Problems on a Designed Binder for the Ribosomal Protein uL13

The surface at issue lies on uL13, a protein of the large ribosomal subunit, here from Candidatus Peregrinibacteria. Two helical stretches of the target form its greasy centre, with P85, L86 and A89 on one and W96, V97, A101 and M105 on the other. Around them sit many basic residues, among them R24, R34, K36, K65, R83 and R142, and the loop residue P62 adds a further nonpolar patch.

Target sequence: MKTSTPAQAPMWVIIDARGQSLGRVATKVAMVLRGKHRPTFSPQSLCGDQVIIINAADISIPPGKFRRKEYIRHTGYPGNLRRTPLRAAFEKSPTWVMEHAVKGMLPANRLRPRLMQRLHVFRGSDHPHAAQKPVPLPIPSRSL

The binder is a small helical protein of 64 residues. Its helix 1 lies along the greasy centre, with I4, I8 and I12 facing the target, while helix 2 and the loop after it cover the region around target M31, R34 and M105.

Starting binder sequence: QEEIERQIRYAIVEDAAEDGEEGLKDLVRFLHEGGDMPKMREAFIEVRGEELYEKYLKEVEAEQ

The two are predicted to dock like this:
């Protein structure tokens, strides 16, 4: 399994966000979009890889912003910090939150819009890219 | 909308902190190698402090 040219072998990867933290997913996705995830990475070449994120609605957001289980147990009071603008935005559009997290992990230059076009975020597990045969890419925990 | 994006950046720093010093240092390494990401750098500093950012930046620079 090999390509004729290293710069001409983009692939599709799929990342399951279920139960993962926002930051870990966004960082990993940004690495893939920039091409650093490949063993044969060439900094002189555009990677071109496409990234699918599924189950964005099931992502975990760290304590202090919101953590629904912990909030319900400890507060129940709607005026607390548990109802932050981030939580409201996540409830409205988990895909928007994920997209902007990835965007924030990419350099603010003219390439960023091109990299963002290679990102495909879905709130559930359904996506229209089965024909591209995306390769699952796990998100390793730093503590594991 | 800008406040929401700021809170997203804070969450990224807090996620890195859950992996301890190594997680925070990895974030600084990512930012250093990633080019122009001033808002994410600012978020790190706002959450964890400039002294810690500079410490990890010096450590990352010494790796190369």
């Amino acid at each position: 399994m090999k390509t004729s040219t290293p710069a001409q072998a983009p692939m599709w990867v799929i990342i399951d966000a279920r139960g993962q933290s926002l930051g870990r997913v966004a960082t990993k996705v940004a690495m893939v979009l920039r091409g650093k995830h490949r063993p044969t990475f060439s900094p002189q070449s555009l990677c071109g890889d496409q990234v699918i994120i599924i189950n964005a609605a099931d992502i975990s957001i760290p304590p202090g912003k919101f953590r629904r289980k912990e909030y319900i147990r400890h507060t129940g009071y709607p005026g607390n910090l548990r109802r932050t603008p981030l939580r409201a935005a996540f409830e409205k559009s988990p895909t928007w939150v994920m997209e902007h997290a990835v965007k924030g992990m990419l350099p603010a230059n003219r390439l960023r819009p091109r990299l963002m076009q290679r990102l495909h975020v879905f709130r559930g597990s359904d996506h229209p890219h089965a024909a591209q045969k995306p390769v699952p890419l796990p998100i390793p925990s730093r503590s594991l | 909308q800008e406040e929401i994006e700021r809170q997203i950046r804070y969450a990224i720093v807090e996620d890195a902190a859950e992996d301890g010093e190594e997680g925070l240092k990895d974030l600084v390494r990512f930012l250093h190698e990633g080019g122009d990401m001033p808002k994410m750098r600012e978020a790190f500093i706002e959450v964890r402090g400039e002294e810690l950012y500079e410490k990890y930046l010096k450590e990352v620079e010494a790796e190369q």

Each round makes one or two replacements in the parent, the best design so far, and a replacement is kept only if the new design is predicted to bind better. Nothing here has been measured: the structures are computed models, and each effect is called from a structure prediction model's own score for the interface.

1. Problem. A11 sits in helix 1 of the binder. Is the effect of A11I on affinity positive, negative or null? Solution. Null, by prediction, and the parent stays as it is. In the parent, the small A11 packs against target P62. The larger I11 leaves P62 and reaches target L22, F66 and L86 instead, while binder E14 and D15 both pick up contacts with target K65, D15 through a salt bridge. The added contacts bring no predicted gain, and they do not show why.

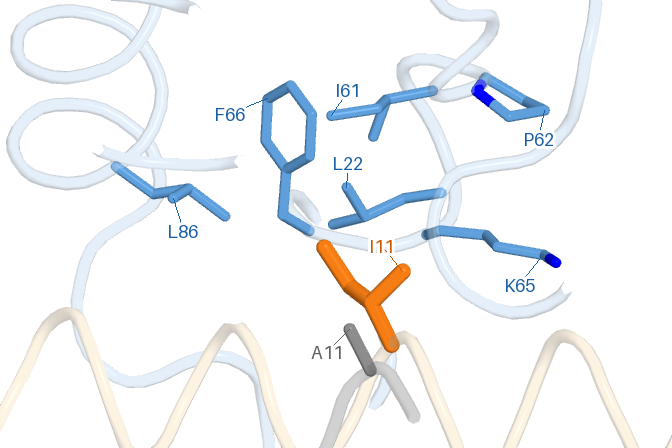
Close-up of A11I, with the old side chain in gray, the new one in orange and target residues L22, I61, P62, K65, F66 and L86 in blue. Each close-up shows one of several predicted models, with close polar atoms joined by dashes; the text follows the consensus of the predictions, so the two can differ.

2. Problem. I4 lies near the start of helix 1. For the I4V variant, indicate the direction of any change in binding to the target. Solution. No directional change is predicted, so I4 remains in the parent. I4 packs on target P85, L86, A89 and W96, and V4 packs on the same four. Valine is only slightly smaller than isoleucine and just as nonpolar, which probably explains why this greasy pocket accepts either.

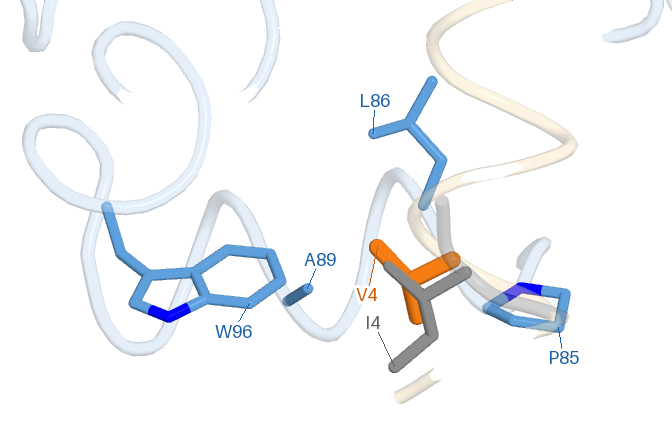
Close-up of I4V beside target residues P85, L86, A89 and W96.

3. Problem. E33 sits toward the end of helix 2. Explain how E33L changes binding to the target. Solution. It is expected to leave binding as it is, and the parent is unchanged. E33 forms a salt bridge with target K36, and its backbone hydrogen-bonds to target R34. L33 has no charge to offer K36 and keeps only a marginal contact with R34. Elsewhere, binder Y10 gains packing on target Y71, and E14 on target R67. These may offset the loss, though the model cannot confirm it.

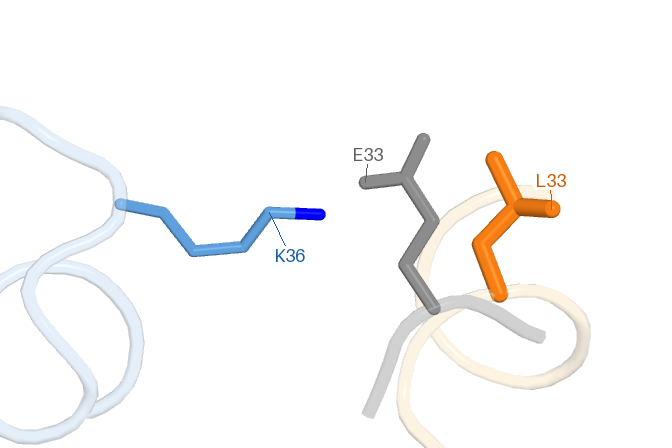
Close-up of E33L beside target residue K36.

4. Problem. Two replacements arrive together: D26N in helix 2 and M40S in helix 3. Is their joint effect on affinity positive, negative or null? Solution. Negative, by prediction, and neither is kept. D26 forms a salt bridge with target R142, whereas the uncharged N26 has no steady contact. M40 packs on target M105, whereas S40 hydrogen-bonds to the backbone of target G104. The pair gives up a charge pairing and a greasy contact at once, a likely reason for the drop, but the round cannot say which loss matters more.

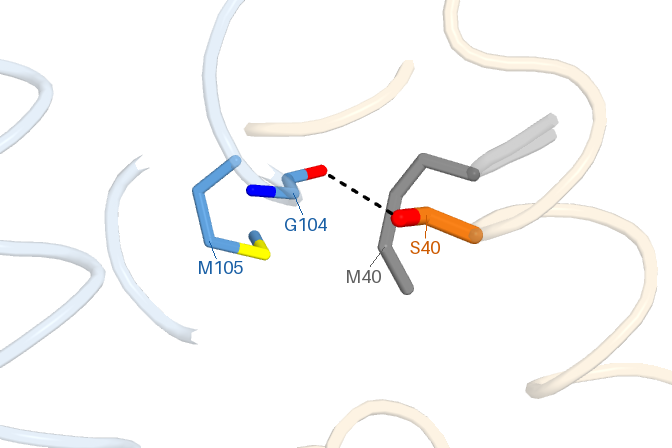
Close-up of M40S beside target residues G104 and M105.

5. Problem. Q1 is the first residue of the binder, in the loop ahead of helix 1. For the Q1V variant, indicate the direction of any change in binding to the target. Solution. Downward: binding is predicted to deteriorate, and Q1 stays in the parent. Q1 makes only slight contact with target W96, while V1 packs on it properly. On contacts alone this looks like an improvement, so they do not explain the result.

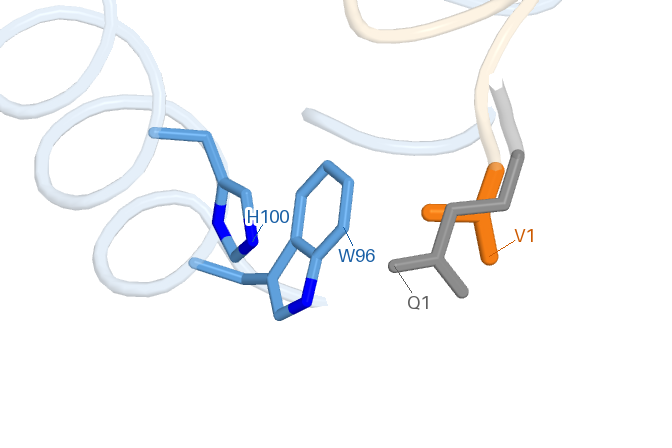
Close-up of Q1V beside target residues W96 and H100.

6. Problem. E5 sits in the first turns of helix 1. Explain how E5D changes binding to the target. Solution. It is computed to leave binding as it is, and E5 is retained. E5 packs on target H100. The shorter D5 keeps the acidic charge and hydrogen-bonds to the same histidine. One polar contact with H100 stands in for another, which fits the flat result.

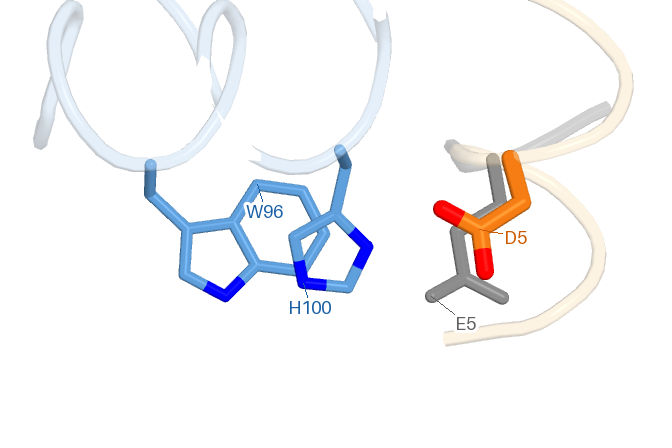
Close-up of E5D beside target residues W96 and H100.

7. Problem. Two replacements fall in helix 1: I8M, and E18P near the helix's far end. Is their joint effect on affinity positive, negative or null? Solution. Negative, by prediction, and the parent keeps I8 and E18. I8 packs on target L86, V97, H100 and A101; M8 holds all four and adds W96. E18 grazes target P62, and P18 has no steady contact. The losses fall elsewhere: E5 leaves H100, D15 loses its hydrogen bond to the backbone of L22, and D19 loses its salt bridge with R24. Proline tends to disrupt helices, so E18P may be behind these shifts, but the two replacements are not separated.

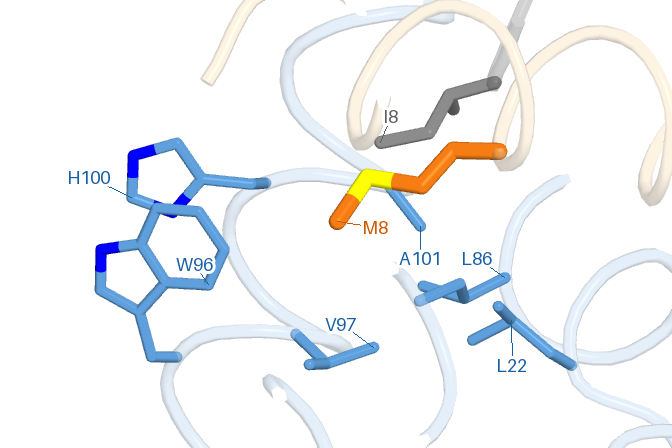
Close-up of I8M beside target residues L22, L86, W96, V97, H100 and A101.

8. Problem. F30 sits in the middle of helix 2. For the F30Y variant, indicate the direction of any change in binding to the target. Solution. Upward: binding is predicted to improve, and F30Y is carried into the new parent. F30 packs on target T27, M31 and M105. Y30 keeps M31 and M105, gives up T27, and hydrogen-bonds to R34 and to the backbone of M105. Binder D15 loses its hydrogen bond to the backbone of L22. Tyrosine keeps the aromatic ring and adds a polar hydroxyl, which probably suits a spot where greasy and polar groups meet.

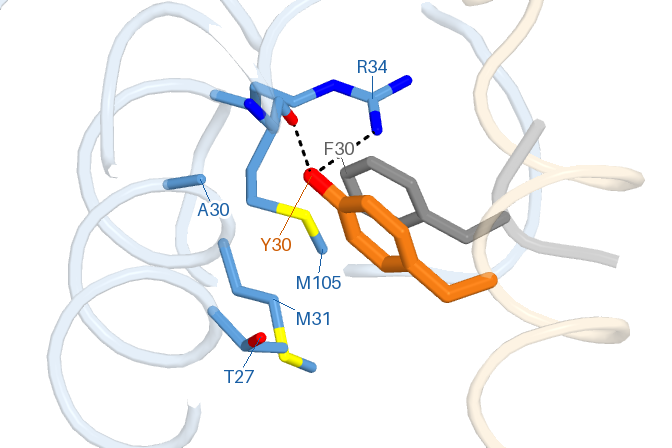
Close-up of F30Y beside target residues T27, A30, M31, R34 and M105.

9. Problem. The new parent still has E5 in helix 1. Explain how E5T changes binding to the target. Solution. It is expected to leave binding as it is, and E5 stays. In this parent, E5 both packs on and hydrogen-bonds to target H100. T5 keeps the packing but loses the hydrogen bond, while binder E14 gains packing on target P62. As with E5D, contact with H100 survives the replacement, and the prediction barely moves.

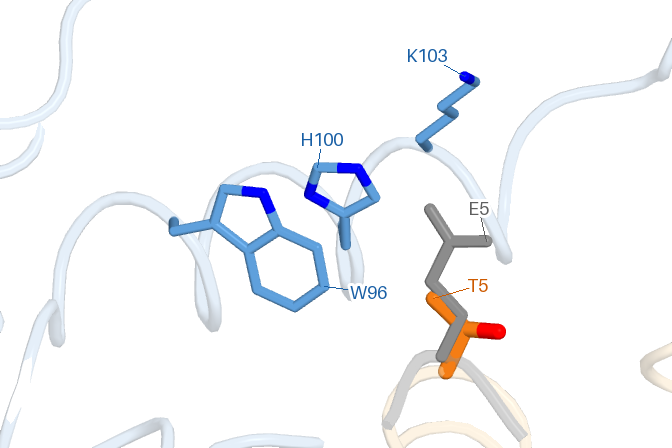
Close-up of E5T beside target residues W96, H100 and K103.

10. Problem. G34 sits near the end of helix 2. Is the effect of G34E on affinity positive, negative or null? Solution. Positive, by prediction, and G34E joins F30Y in the parent. G34 has no side chain, and only its backbone hydrogen-bonds to target R34. E34 forms salt bridges with both R34 and K36 of the target. Binder E33 also gains a salt bridge with K36, and Q7 a hydrogen bond to T84, while Y30 loses its hydrogen bond to R34. An acidic side chain between two basic ones is the likely source of the gain.

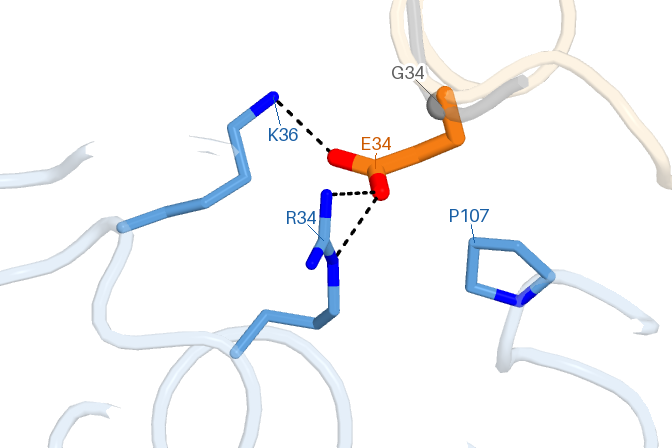
Close-up of G34E beside target residues R34, K36 and P107.

11. Problem. E5 is now replaced by a residue of opposite charge. For the E5R variant, indicate the direction of any change in binding to the target. Solution. No directional change is predicted, and the parent keeps E5. R5 still packs on target H100 but lacks the hydrogen bond E5 makes there, and binder Q7 loses its hydrogen bond to T84. Acidic, neutral and basic side chains have now all been tried at position 5 with much the same result, so its charge appears to matter little.

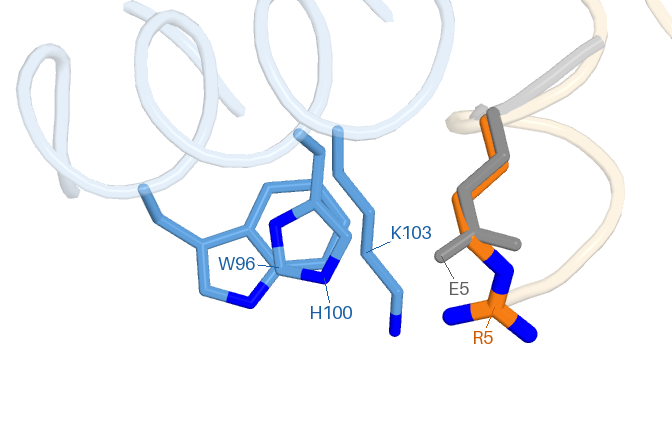
Close-up of E5R beside target residues W96, H100 and K103.

12. Problem. E3 lies at the beginning of helix 1. Explain how E3Q changes binding to the target. Solution. It is computed to leave binding as it is, and E3 stays in the parent. Both E3 and Q3 only graze target P85. The replacement removes a charge but keeps nearly the same size, and with so little contact at stake, a flat result is unsurprising.

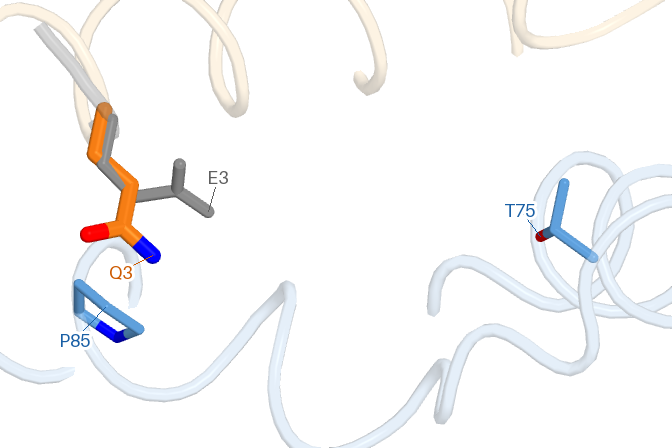
Close-up of E3Q beside target residues T75 and P85.

13. Problem. Two replacements in helix 1 are made together: Q7Y and D19Q. Is their joint effect on affinity positive, negative or null? Solution. Null, by prediction, and neither is kept. Q7 packs on target Y77 and L86 and hydrogen-bonds to T84 and to the backbone of L86. Y7 gives up those hydrogen bonds and packs on L81, P85 and L86. D19 has a salt bridge with target R24, which Q19 reduces to packing. Binder I4 also loses its contact with L86. A gain at one position may be hiding a loss at the other, but the pair cannot settle it.

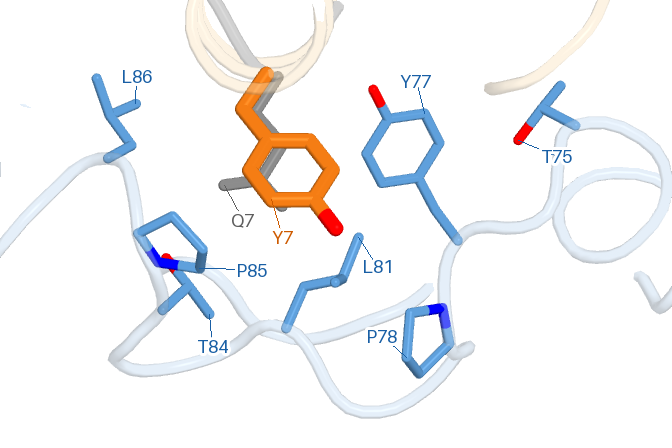
Close-up of Q7Y beside target residues T75, Y77, P78, L81, T84, P85 and L86.

14. Problem. Q1, in the leading loop, is replaced again. For the Q1H variant, indicate the direction of any change in binding to the target. Solution. No directional change is predicted, and Q1 stays. Q1 grazes target W96, and the aromatic H1 packs on it. Binder E18 gains packing on F66 and E22 on R142, while Q7 loses its hydrogen bond to T84. Fuller contact with W96 again brings no predicted benefit.

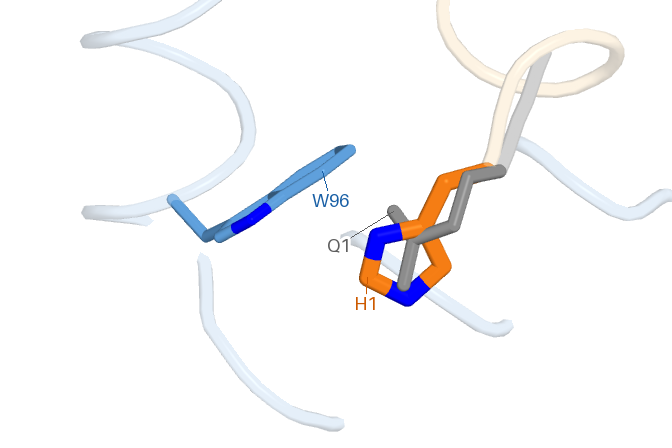
Close-up of Q1H beside target residue W96.

15. Problem. The same position now receives a long, nonpolar side chain. Explain how Q1M changes binding to the target. Solution. It is expected to leave binding as it is, and the parent is unchanged. M1 packs on target W96, where Q1 only grazes it. V1 made the same contact and was predicted to be worse, though in an earlier parent, so packing on W96 does not by itself forecast the outcome here.

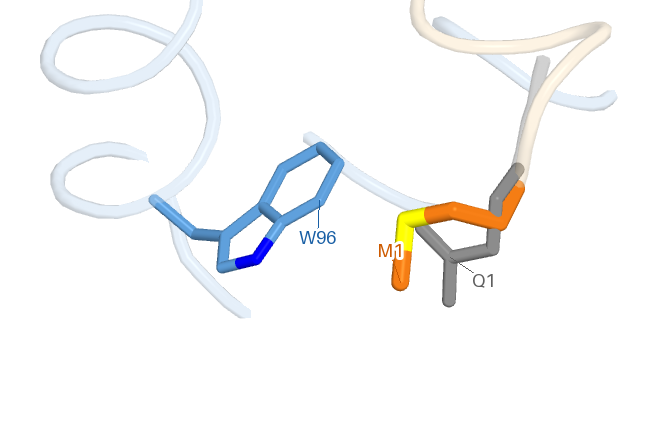
Close-up of Q1M beside target residue W96.

16. Problem. Y10 sits in helix 1. Is the effect of Y10D on affinity positive, negative or null? Solution. Negative, by prediction, and Y10 stays in the parent. Y10 touches target H74 and T75 only lightly, and D10 has just a faint contact with R68. Binder Q7 also loses its hydrogen bond to T84. The replacement swaps a large aromatic side chain for a small charged one, which may cost nonpolar cover, but the contacts listed are too slight to account for the drop with confidence.

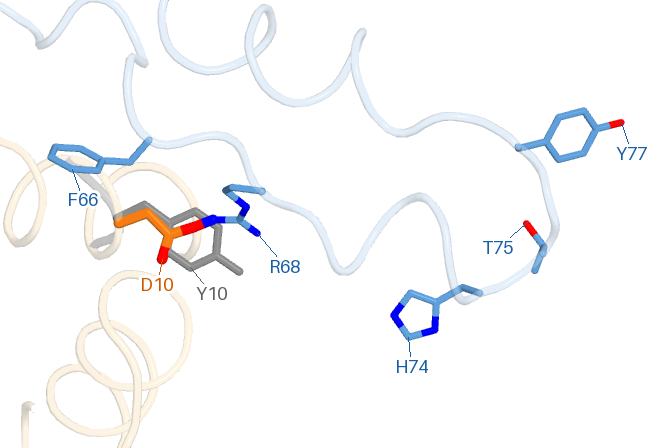
Close-up of Y10D beside target residues F66, R68, H74, T75 and Y77.

17. Problem. Two neighbours at the start of helix 2 change together: E22H and G23K. For this double variant, indicate the direction of any change in binding to the target. Solution. No directional change is predicted, and neither replacement is kept. E22 has a salt bridge with target R142, while H22 packs on S143 instead. Neither G23 nor K23 makes steady contact. Binder L27 gains packing on M105, Y30 on K36 and E34 on R34, while Q7 loses its hydrogen bond to T84. These gains may balance the lost salt bridge.

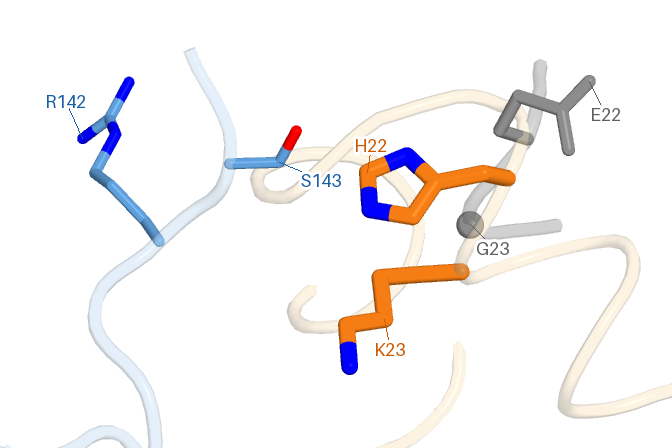
Close-up of E22H and G23K beside target residues R142 and S143.

18. Problem. Two replacements are made together: Q1S in the leading loop and Q7L in helix 1. Explain how they change binding to the target. Solution. Together they are predicted to boost it, and both enter the parent. S1 grazes target W96 just as Q1 does. Q7 packs on Y77 and L86, with hydrogen bonds to T84 and the backbone of L86; L7 drops these polar contacts and packs on P85 and L86. Binder E5 loses its hydrogen bond to H100. A nonpolar side chain against P85 and L86 is a plausible source of the gain, but Q1S was never tested apart from it.

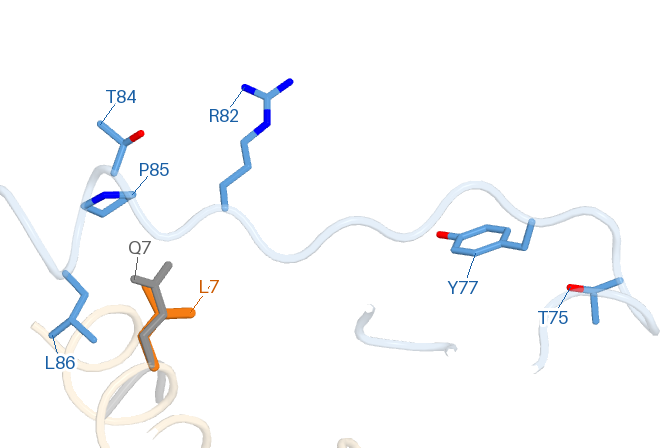
Close-up of Q7L beside target residues T75, Y77, R82, T84, P85 and L86.

The best design is therefore the last parent, which carries Q1S, Q7L, F30Y and G34E. It is predicted to bind far better than the starting binder.

Final binder sequence: SEEIERLIRYAIVEDAAEDGEEGLKDLVRYLHEEGDMPKMREAFIEVRGEELYEKYLKEVEAEQ

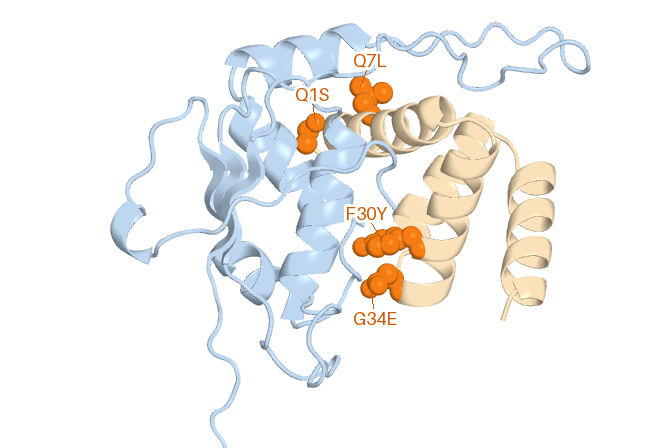
The whole final complex, with the target in pale blue, the binder in pale orange and the side chains that differ from the start as orange spheres.

What does this target want from a binder? The predictions favor a nonpolar face on helix 1. I4, L7, I8 and I12 cover the greasy centre from P85 and L86 to W96, A101 and M105, and A11 rests on P62. Position 4 accepts valine as well as isoleucine, and position 11 tolerates a larger side chain without gaining from it. At position 7 leucine looks promising, though it was tried only alongside Q1S.

Around that centre, the predictions favor acidic side chains facing the target's basic residues. The clearest case is E34, set against R34 and K36. In the final model D19 pairs with R24, D26 with R142 and E14 with R83. Not every such pairing is essential, since E33L cost nothing in the prediction. At position 30, tyrosine is favored over phenylalanine, combining packing on M31 and M105 with a hydrogen bond to the backbone of M105.

The predictions advise against aspartate at position 10 and valine at position 1. They also disfavor D26N with M40S, and I8M with E18P, though in neither pair is the culprit known. Positions 3 and 5 look permissive, so they offer room for change but little expected gain. Lastly, more contact is not always better: fuller packing on W96 from position 1 never brought a predicted improvement.